# Side-chain swaps in a nanobody against MoaD

The target is molybdenum cofactor biosynthesis protein MoaD, from a hydrocarbon metagenome.

Target sequence: MKVNLRFFARFRELIGTEVEVDAEDGATVADAIRQACAGSPEGRAAIFSDSGTFQEHVILMLNGKRLDAGIAADTKVADGDLIAVFPPVAGG

Starting nanobody, numbered sequentially rather than by an antibody scheme: QVQLQESGGGLVQAGGSLRLSCAASGNLSSDTIFGWYRQAPGKEREFVAGIFEGKTGYADSVKGRFTISRDNAKNTVYLQMNSLKPEDTAVYYCAAIDVPGLAEYWGQGTQVTVSS

Backbone model:
Amino acid sequence: MKVNLRFFARFRELIGTEVEVDAEDGATVADAIRQACAGSPEGRAAIFSDSGTFQEHVILMLNGKRLDAGIAADTKVADGDLIAVFPPVAGG
Amino acid sequence: QVQLQESGGGLVQAGGSLRLSCAASGNLSSDTIFGWYRQAPGKEREFVAGIFEGKTGYADSVKGRFTISRDNAKNTVYLQMNSLKPEDTAVYYCAAIDVPGLAEYWGQGTQVTVSS
């Protein structure tokens, strides 16, 4: 199933502007984002903590609607979904 | 589309102050992330300050000295820089990220030079 991801600002510089992933059935929004970071260890570290949860205040959109990062690990993706990932305002 | 123009840069003595402005033209939503970034010669661009939904954030190196603010009526973002140090010398960039519009915009940069 094809999922499209858009990354902005520092995330775009580390990972790329647009990434398409081929997600397995039952994959979540968090799984898709993690898969998109596979080629960029620095990008993965900017978005996810060492424990695998999102860094604080990362901003997510799913198909034009804001998605709380706290539930992204429980939100399933569908074919053709668009996920947008924006950096927080707080510095790291 | 949207254009960002920085102003207020220049040469200032250490300990001095400058106020940077970033005027946005075009249509930006209230769900826009504004940020200031800077790049010193030979270094990567780094985050300085950001503002989104009334919340602000700062890099540790500028916390307590710099203040970001936004004037929605003027569609302008400011960076008040106090107690300036030579290590603050850089080109300062304004960035706007329109969250629902899925678009990011960058200014051309303004030079800040802090002499000792």

Nothing was tested at the bench, so all structures and effects on binding are predictions.

1. The first trial combined Gly50→Asn/Glu53→Tyr/Pro100→Arg. In the binder's CDR2, Gly50 grazed target Val89 and Glu53 formed a salt bridge with target Arg66; in CDR3, Pro100 brushed target Met61. Predicted affinity increased, and this design became the reference. Asn50 hydrogen-bonded to the backbone of target Pro88 and packed against Val89, which binder Ile33 now also reached. Tyr53 and Arg100 made no lasting contact. A better grip on the target's C-terminal tail may have outweighed the lost salt bridge, though the swaps were not separated.

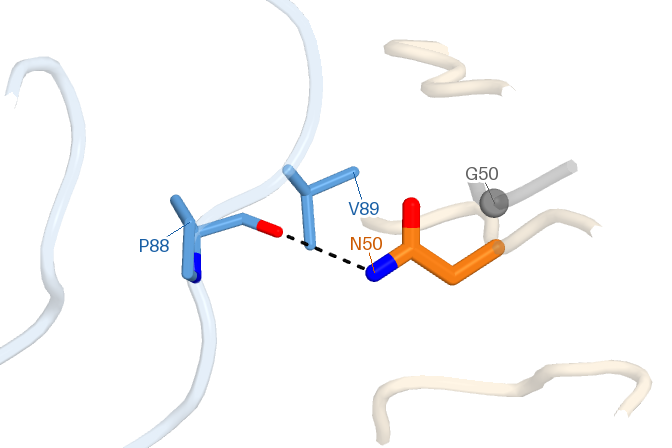
Gly50→Asn beside target Pro88 and Val89, with the old side chain gray, the new one orange and target residues blue. The close-ups each come from a single predicted structure, whose polar contacts are dashed; only those that persist from model to model count as bonds in the text.

2. Next came Ile51→Val/Leu102→Ile/Ala103→Gly. Ile51 in CDR2 skimmed target Val89. In CDR3, Leu102 packed against target Phe8 and made a backbone hydrogen bond to target Arg6, while Ala103 lay at the edge of Phe8. The swaps were predicted to destabilize the complex severely, and no reliable binding mode emerged. Branching near the backbone at 102 and glycine's flexibility at 103 could both have unsettled CDR3.

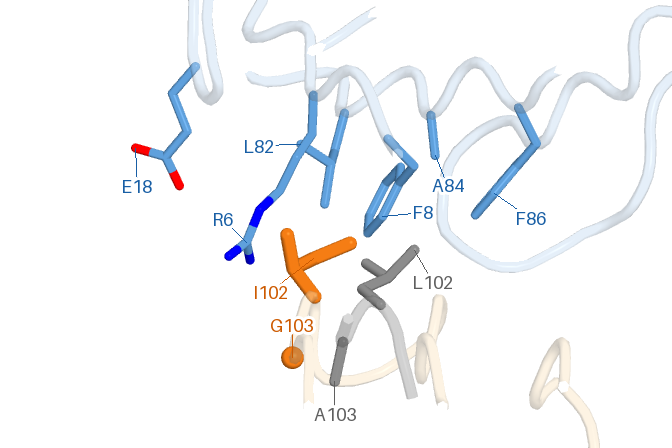
Leu102→Ile and Ala103→Gly near target Arg6, Phe8 and Phe86.

3. Asn50→Gly/Lys55→Arg/Val99→Ile altered the residue bonded to target Pro88, a CDR2 lysine just reaching target Val89 and Ala90, and a CDR3 valine resting on target Met61 and Phe86. The modelled interaction got weaker. Ile99 added target Ile59 and binder Arg45 paired with target Glu13, but Arg55 made only glancing contacts and Gly50 lost the hydrogen bond. That loss was a plausible cause, although three positions had changed.

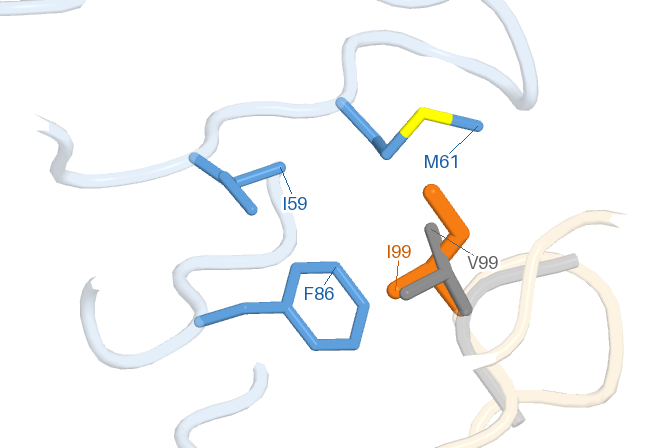
Val99→Ile among target Ile59, Met61 and Phe86.

4. Asn50→Ser changed only the residue that bonded to target Pro88 and leaned on Val89. It was predicted to be strongly deleterious. Serine bonded to the backbone of Val89 instead and lost the packing. Being polar was apparently not enough: asparagine's longer reach and amide group seemed to suit this stretch of the target.

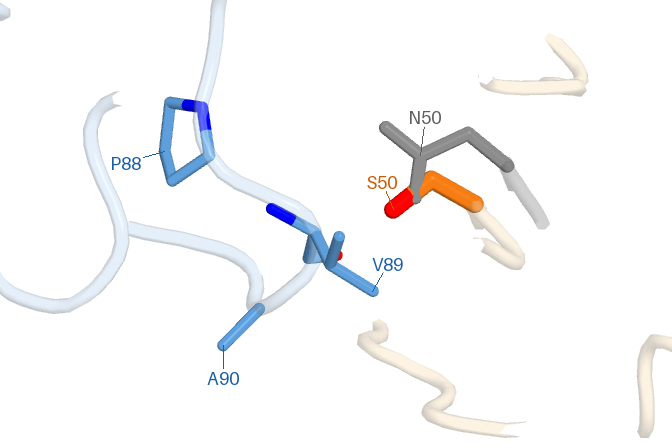
Asn50→Ser beside target Pro88, Val89 and Ala90.

5. In Gly57→Asp/Ile97→Phe/Leu102→Lys, the CDR2 glycine had lightly touched target Val89 and Ala90. Ile97 in CDR3 had nestled against target Phe8, Phe86 and Pro87, and Leu102 had met Phe8 and Arg6. The modelled interface deteriorated sharply, leaving the binder's placement uncertain. Two new charges beside nonpolar surface, or a bulky ring at 97, could have been responsible.

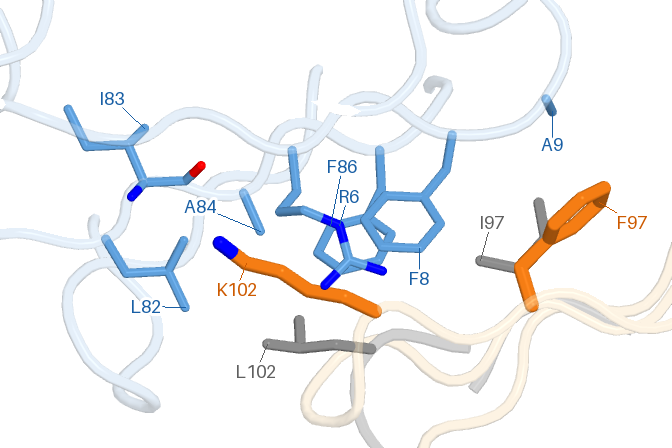
Leu102→Lys and Ile97→Phe, laid onto the earlier design's pose, near target Arg6, Phe8 and Phe86.

6. Ile97→Val/Asp98→Gly/Val99→Phe rewrote three consecutive CDR3 residues. All had touched target Phe86, Asp98 only faintly; Ile97 also met Phe8 and Pro87, and Val99 met Met61. Predicted affinity decreased steeply, and no dependable complex was obtained. Shrinking one hydrophobic side chain, enlarging another and loosening the backbone between them may have spoiled the loop's fit.

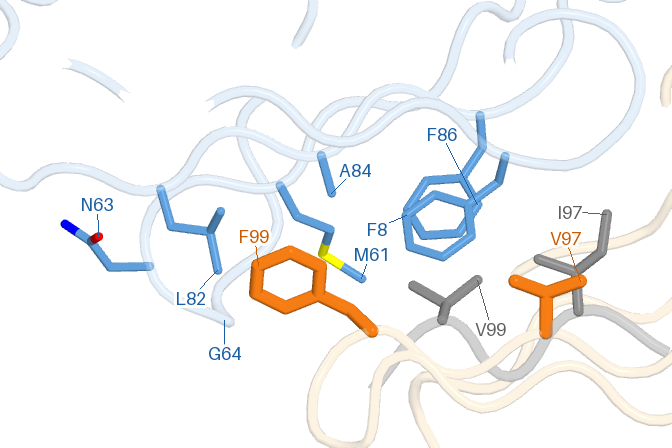
Val99→Phe and Ile97→Val near target Phe8, Met61 and Phe86.

7. Val99→Met replaced just the valine lying on target Met61 and Phe86. The swap was predicted to stabilize the complex and was carried into the reference. Methionine kept both contacts and added target Ile59. Its long, flexible, unbranched side chain probably spread across these strand residues more comfortably than valine could.

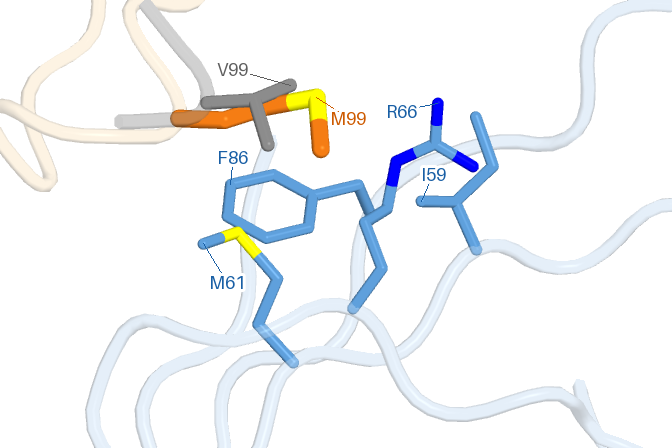
Val99→Met with target Ile59, Met61, Arg66 and Phe86.

8. Ile97→Met brought the same side chain to the position facing target Phe8, Phe86 and Pro87. Here the modelled interaction got weaker, and the reference stood. Met97 retained those partners and added target Ala9, while binder Ile33 shifted from target Val89 to Phe86. The contacts did not clearly explain the result; perhaps the more rigid isoleucine fitted this spot better.

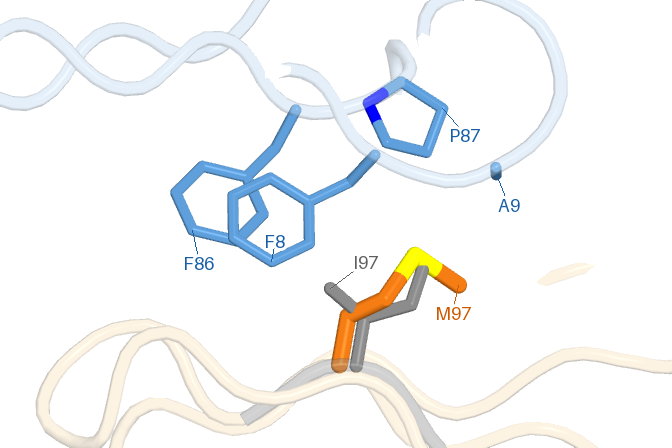
Ile97→Met against target Phe8, Ala9, Phe86 and Pro87.

9. Gly101→Arg changed a CDR3 residue with no persistent target contact. The modelled interface improved, making this the new reference. Arg101 did not engage the target either, but neighbouring Leu102 gained packing against target Phe86. Replacing glycine may have steadied the loop, though any such effect was indirect and remained a guess.

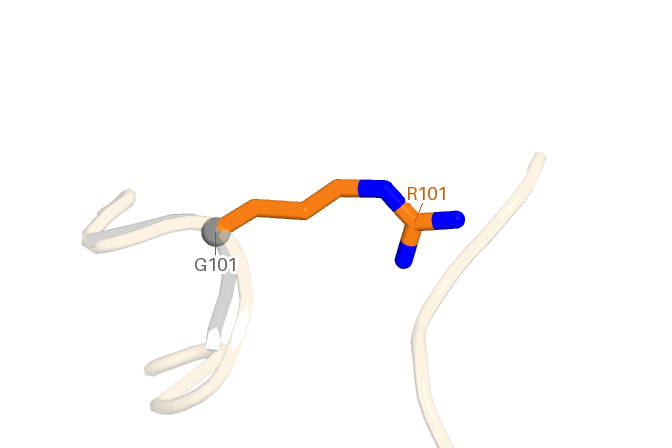
Gly101→Arg, with no target residue close enough to be drawn.

10. Ile33→Leu exchanged a CDR1 residue that rested on target Val89 for its isomer. Predicted affinity decreased, so isoleucine stayed. Leucine still met Val89, and binder Leu102 picked up target Leu82. No lost contact accounted for the decline, which might have reflected the different position of the side chain's branch.

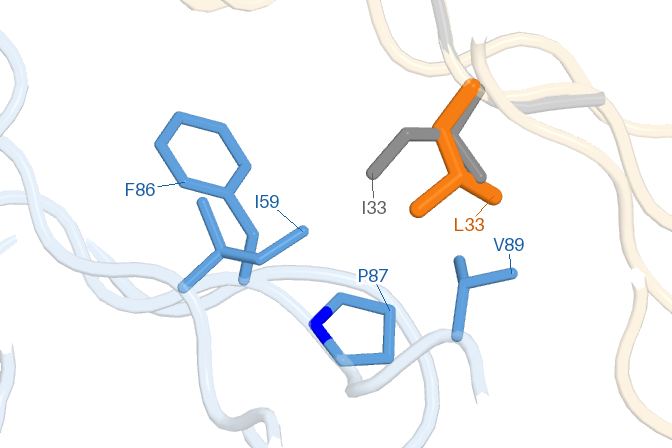
Ile33→Leu near target Ile59, Phe86, Pro87 and Val89.

11. Thr32→Val/Gly57→His/Met99→Ile spanned all three CDRs. Thr32 had no stable partner, Gly57 grazed target Val89 and Ala90, and Met99 covered target Ile59, Met61 and Phe86. The combination was predicted to be highly deleterious. Val32 made no lasting contact, His57 packed against Val89 and binder Phe52 reached Ile59, but Ile99 held only Phe86. Reduced coverage at 99 was a likely contributor, though it was not isolated.

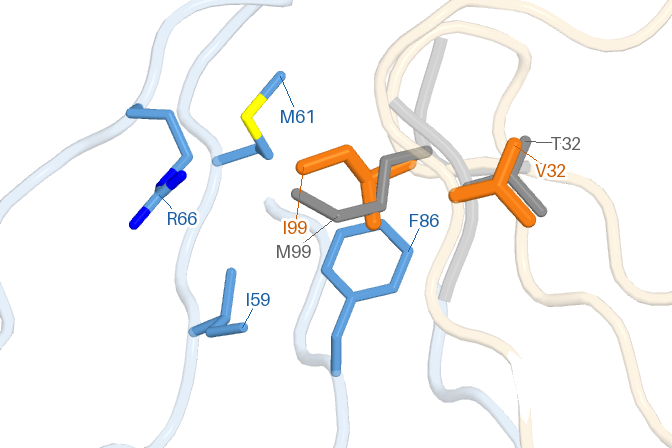
Met99→Ile and Thr32→Val, shown with target Ile59, Met61 and Phe86.

12. Gly57→Leu added bulk where glycine had only skirted target Val89 and Ala90. The swap was predicted to be about neutral, and the reference was unchanged. Leu57 packed against target Pro88 and Val89, and binder Lys55 against Ala90, but Asn50 lost its packing on Val89. Binder Glu44 also lay near the like-charged target Glu42. Gains and losses may have cancelled.

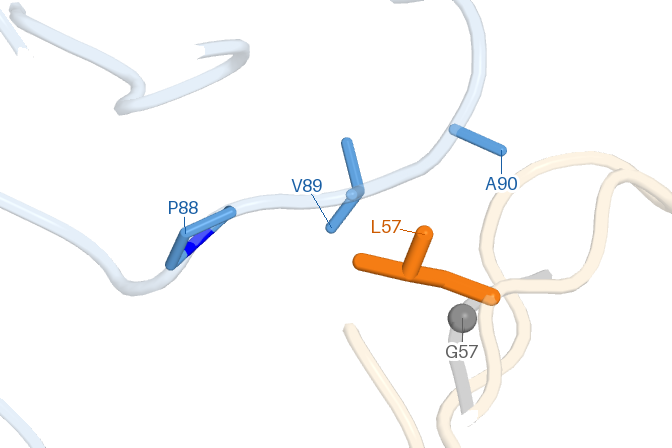
Gly57→Leu beside target Pro88, Val89 and Ala90.

13. Asn50→Leu put a nonpolar side chain of similar size in place of the amide that bonded to target Pro88 and lay against Val89. The modelled interaction got far weaker, with no trustworthy docking arrangement. Leucine's side chain cannot hydrogen-bond, so it may have left the target's backbone without a partner. Together with the serine result, this suggested that both shape and polarity mattered.

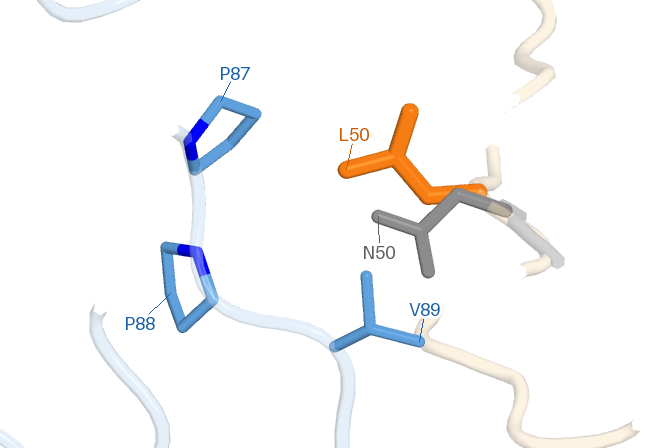
Asn50→Leu near target Pro87, Pro88 and Val89.

14. Phe52→Ala removed a CDR2 ring that packed against target Val89. Predicted affinity was essentially unchanged, and the reference kept phenylalanine. Alanine only brushed Val89, so the ring seemed to contribute little, perhaps because binder Ile33 and Asn50 already covered that residue.

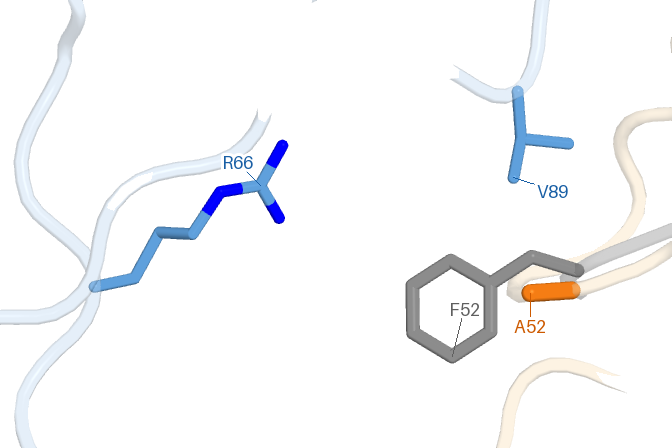
Phe52→Ala with target Arg66 and Val89.

15. In Ile51→Leu/Thr56→Leu/Met99→Asn, Ile51 had marginal contact with target Val89, Thr56 in CDR2 shared a backbone-to-backbone hydrogen bond with target Ala90, and Met99 lay across target Ile59, Met61 and Phe86. The modelled interface deteriorated greatly, and the binder could not be placed with confidence. A short polar amide would suit that hydrophobic patch poorly, although the CDR2 swaps could also have disturbed the backbone pairing.

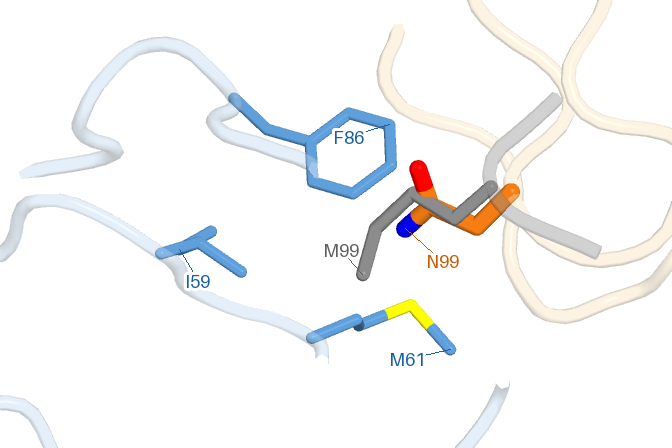
Met99→Asn, laid onto the earlier design's pose, with target Ile59, Met61 and Phe86.

16. Phe52→Leu/Ile97→Val/Glu104→Gly altered Phe52 on target Val89, Ile97 on target Phe8, Phe86 and Pro87, and Glu104 in CDR3. The glutamate had formed a salt bridge with helical target Arg12 and a hydrogen bond to the backbone of target Ala9. These swaps were predicted to destabilize the complex markedly, and no credible pose was found. Since position 52 had tolerated alanine, trimming Ile97 or removing the carboxylate seemed the likelier cause.

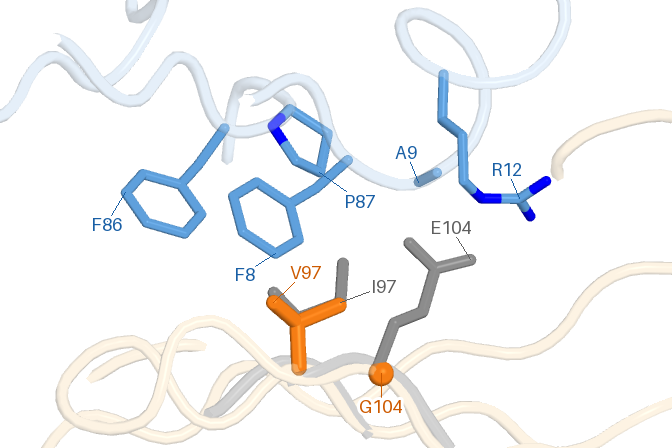
Ile97→Val and Glu104→Gly, laid onto the earlier design's pose, near target Phe8, Ala9, Arg12 and Phe86.

17. Asn50→Met/Thr56→Ile/Met99→Val changed the residues hydrogen-bonded to target Pro88 and Ala90 and the one covering target Ile59, Met61 and Phe86. Predicted affinity decreased drastically, and the binding geometry was unresolved. Losing the amide at 50 and shortening 99 both ran against earlier single-swap results, while the part played by Ile56 remained unknown.

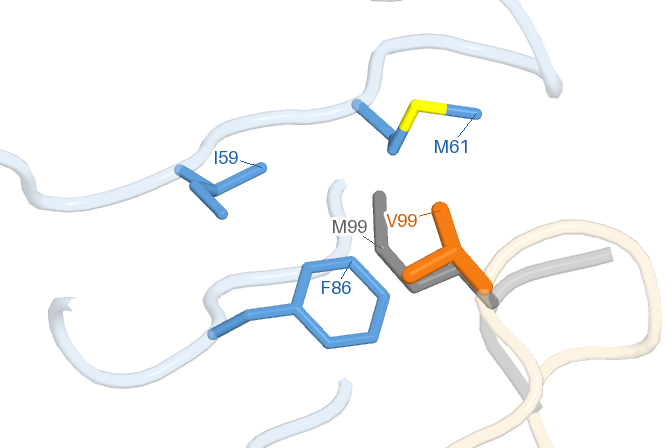
Met99→Val facing target Ile59, Met61 and Phe86.

The best design was the reference from trial 9, carrying Gly50→Asn/Glu53→Tyr/Val99→Met/Pro100→Arg/Gly101→Arg. Its modelled interaction was much stronger than that of the starting nanobody, and its interface was predicted with confidence.

Final sequence: QVQLQESGGGLVQAGGSLRLSCAASGNLSSDTIFGWYRQAPGKEREFVANIFYGKTGYADSVKGRFTISRDNAKNTVYLQMNSLKPEDTAVYYCAAIDMRRLAEYWGQGTQVTVSS

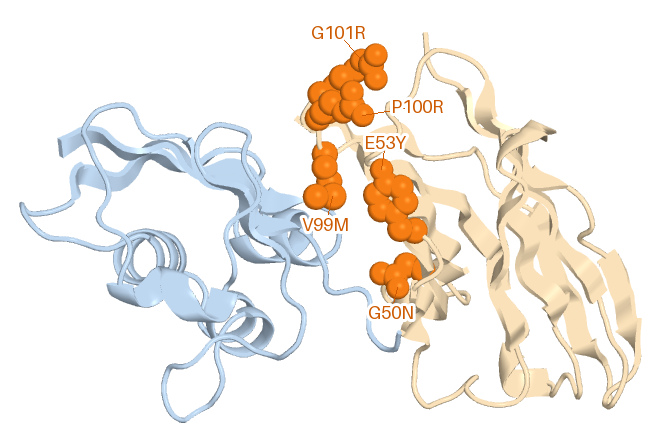
The whole final complex, with the target pale blue, the binder pale orange and the side chains that differ from the start as orange spheres.

The predictions favored a binder that covered the target's hydrophobic strands with aliphatic CDR3 side chains: Ile97 on Phe8, Phe86 and Pro87, a long, flexible Met99 across Ile59, Met61 and Phe86, and Leu102 on Phe8 and Phe86. Along the target's tail, they favored the amide of binder Asn50 bonded to the Pro88 backbone and binder Ile33 against Val89. Binder Thr56 paired with target Ala90, and binder Glu44 and Glu104 with target Arg10 and Arg12, although none was tested alone. Arginine was preferred to glycine at binder position 101 without a direct contact, while alanine at 52 and leucine at 57 made little difference.

The predictions argued against serine or leucine at 50, leucine at 33, and methionine at 97 or a return to valine at 99. More tentatively, since these came in combinations, they disfavored polar, charged or aromatic replacements in the hydrophobic CDR3 positions and loss of the acid at 104. Extra contacts alone did not reliably raise predicted affinity.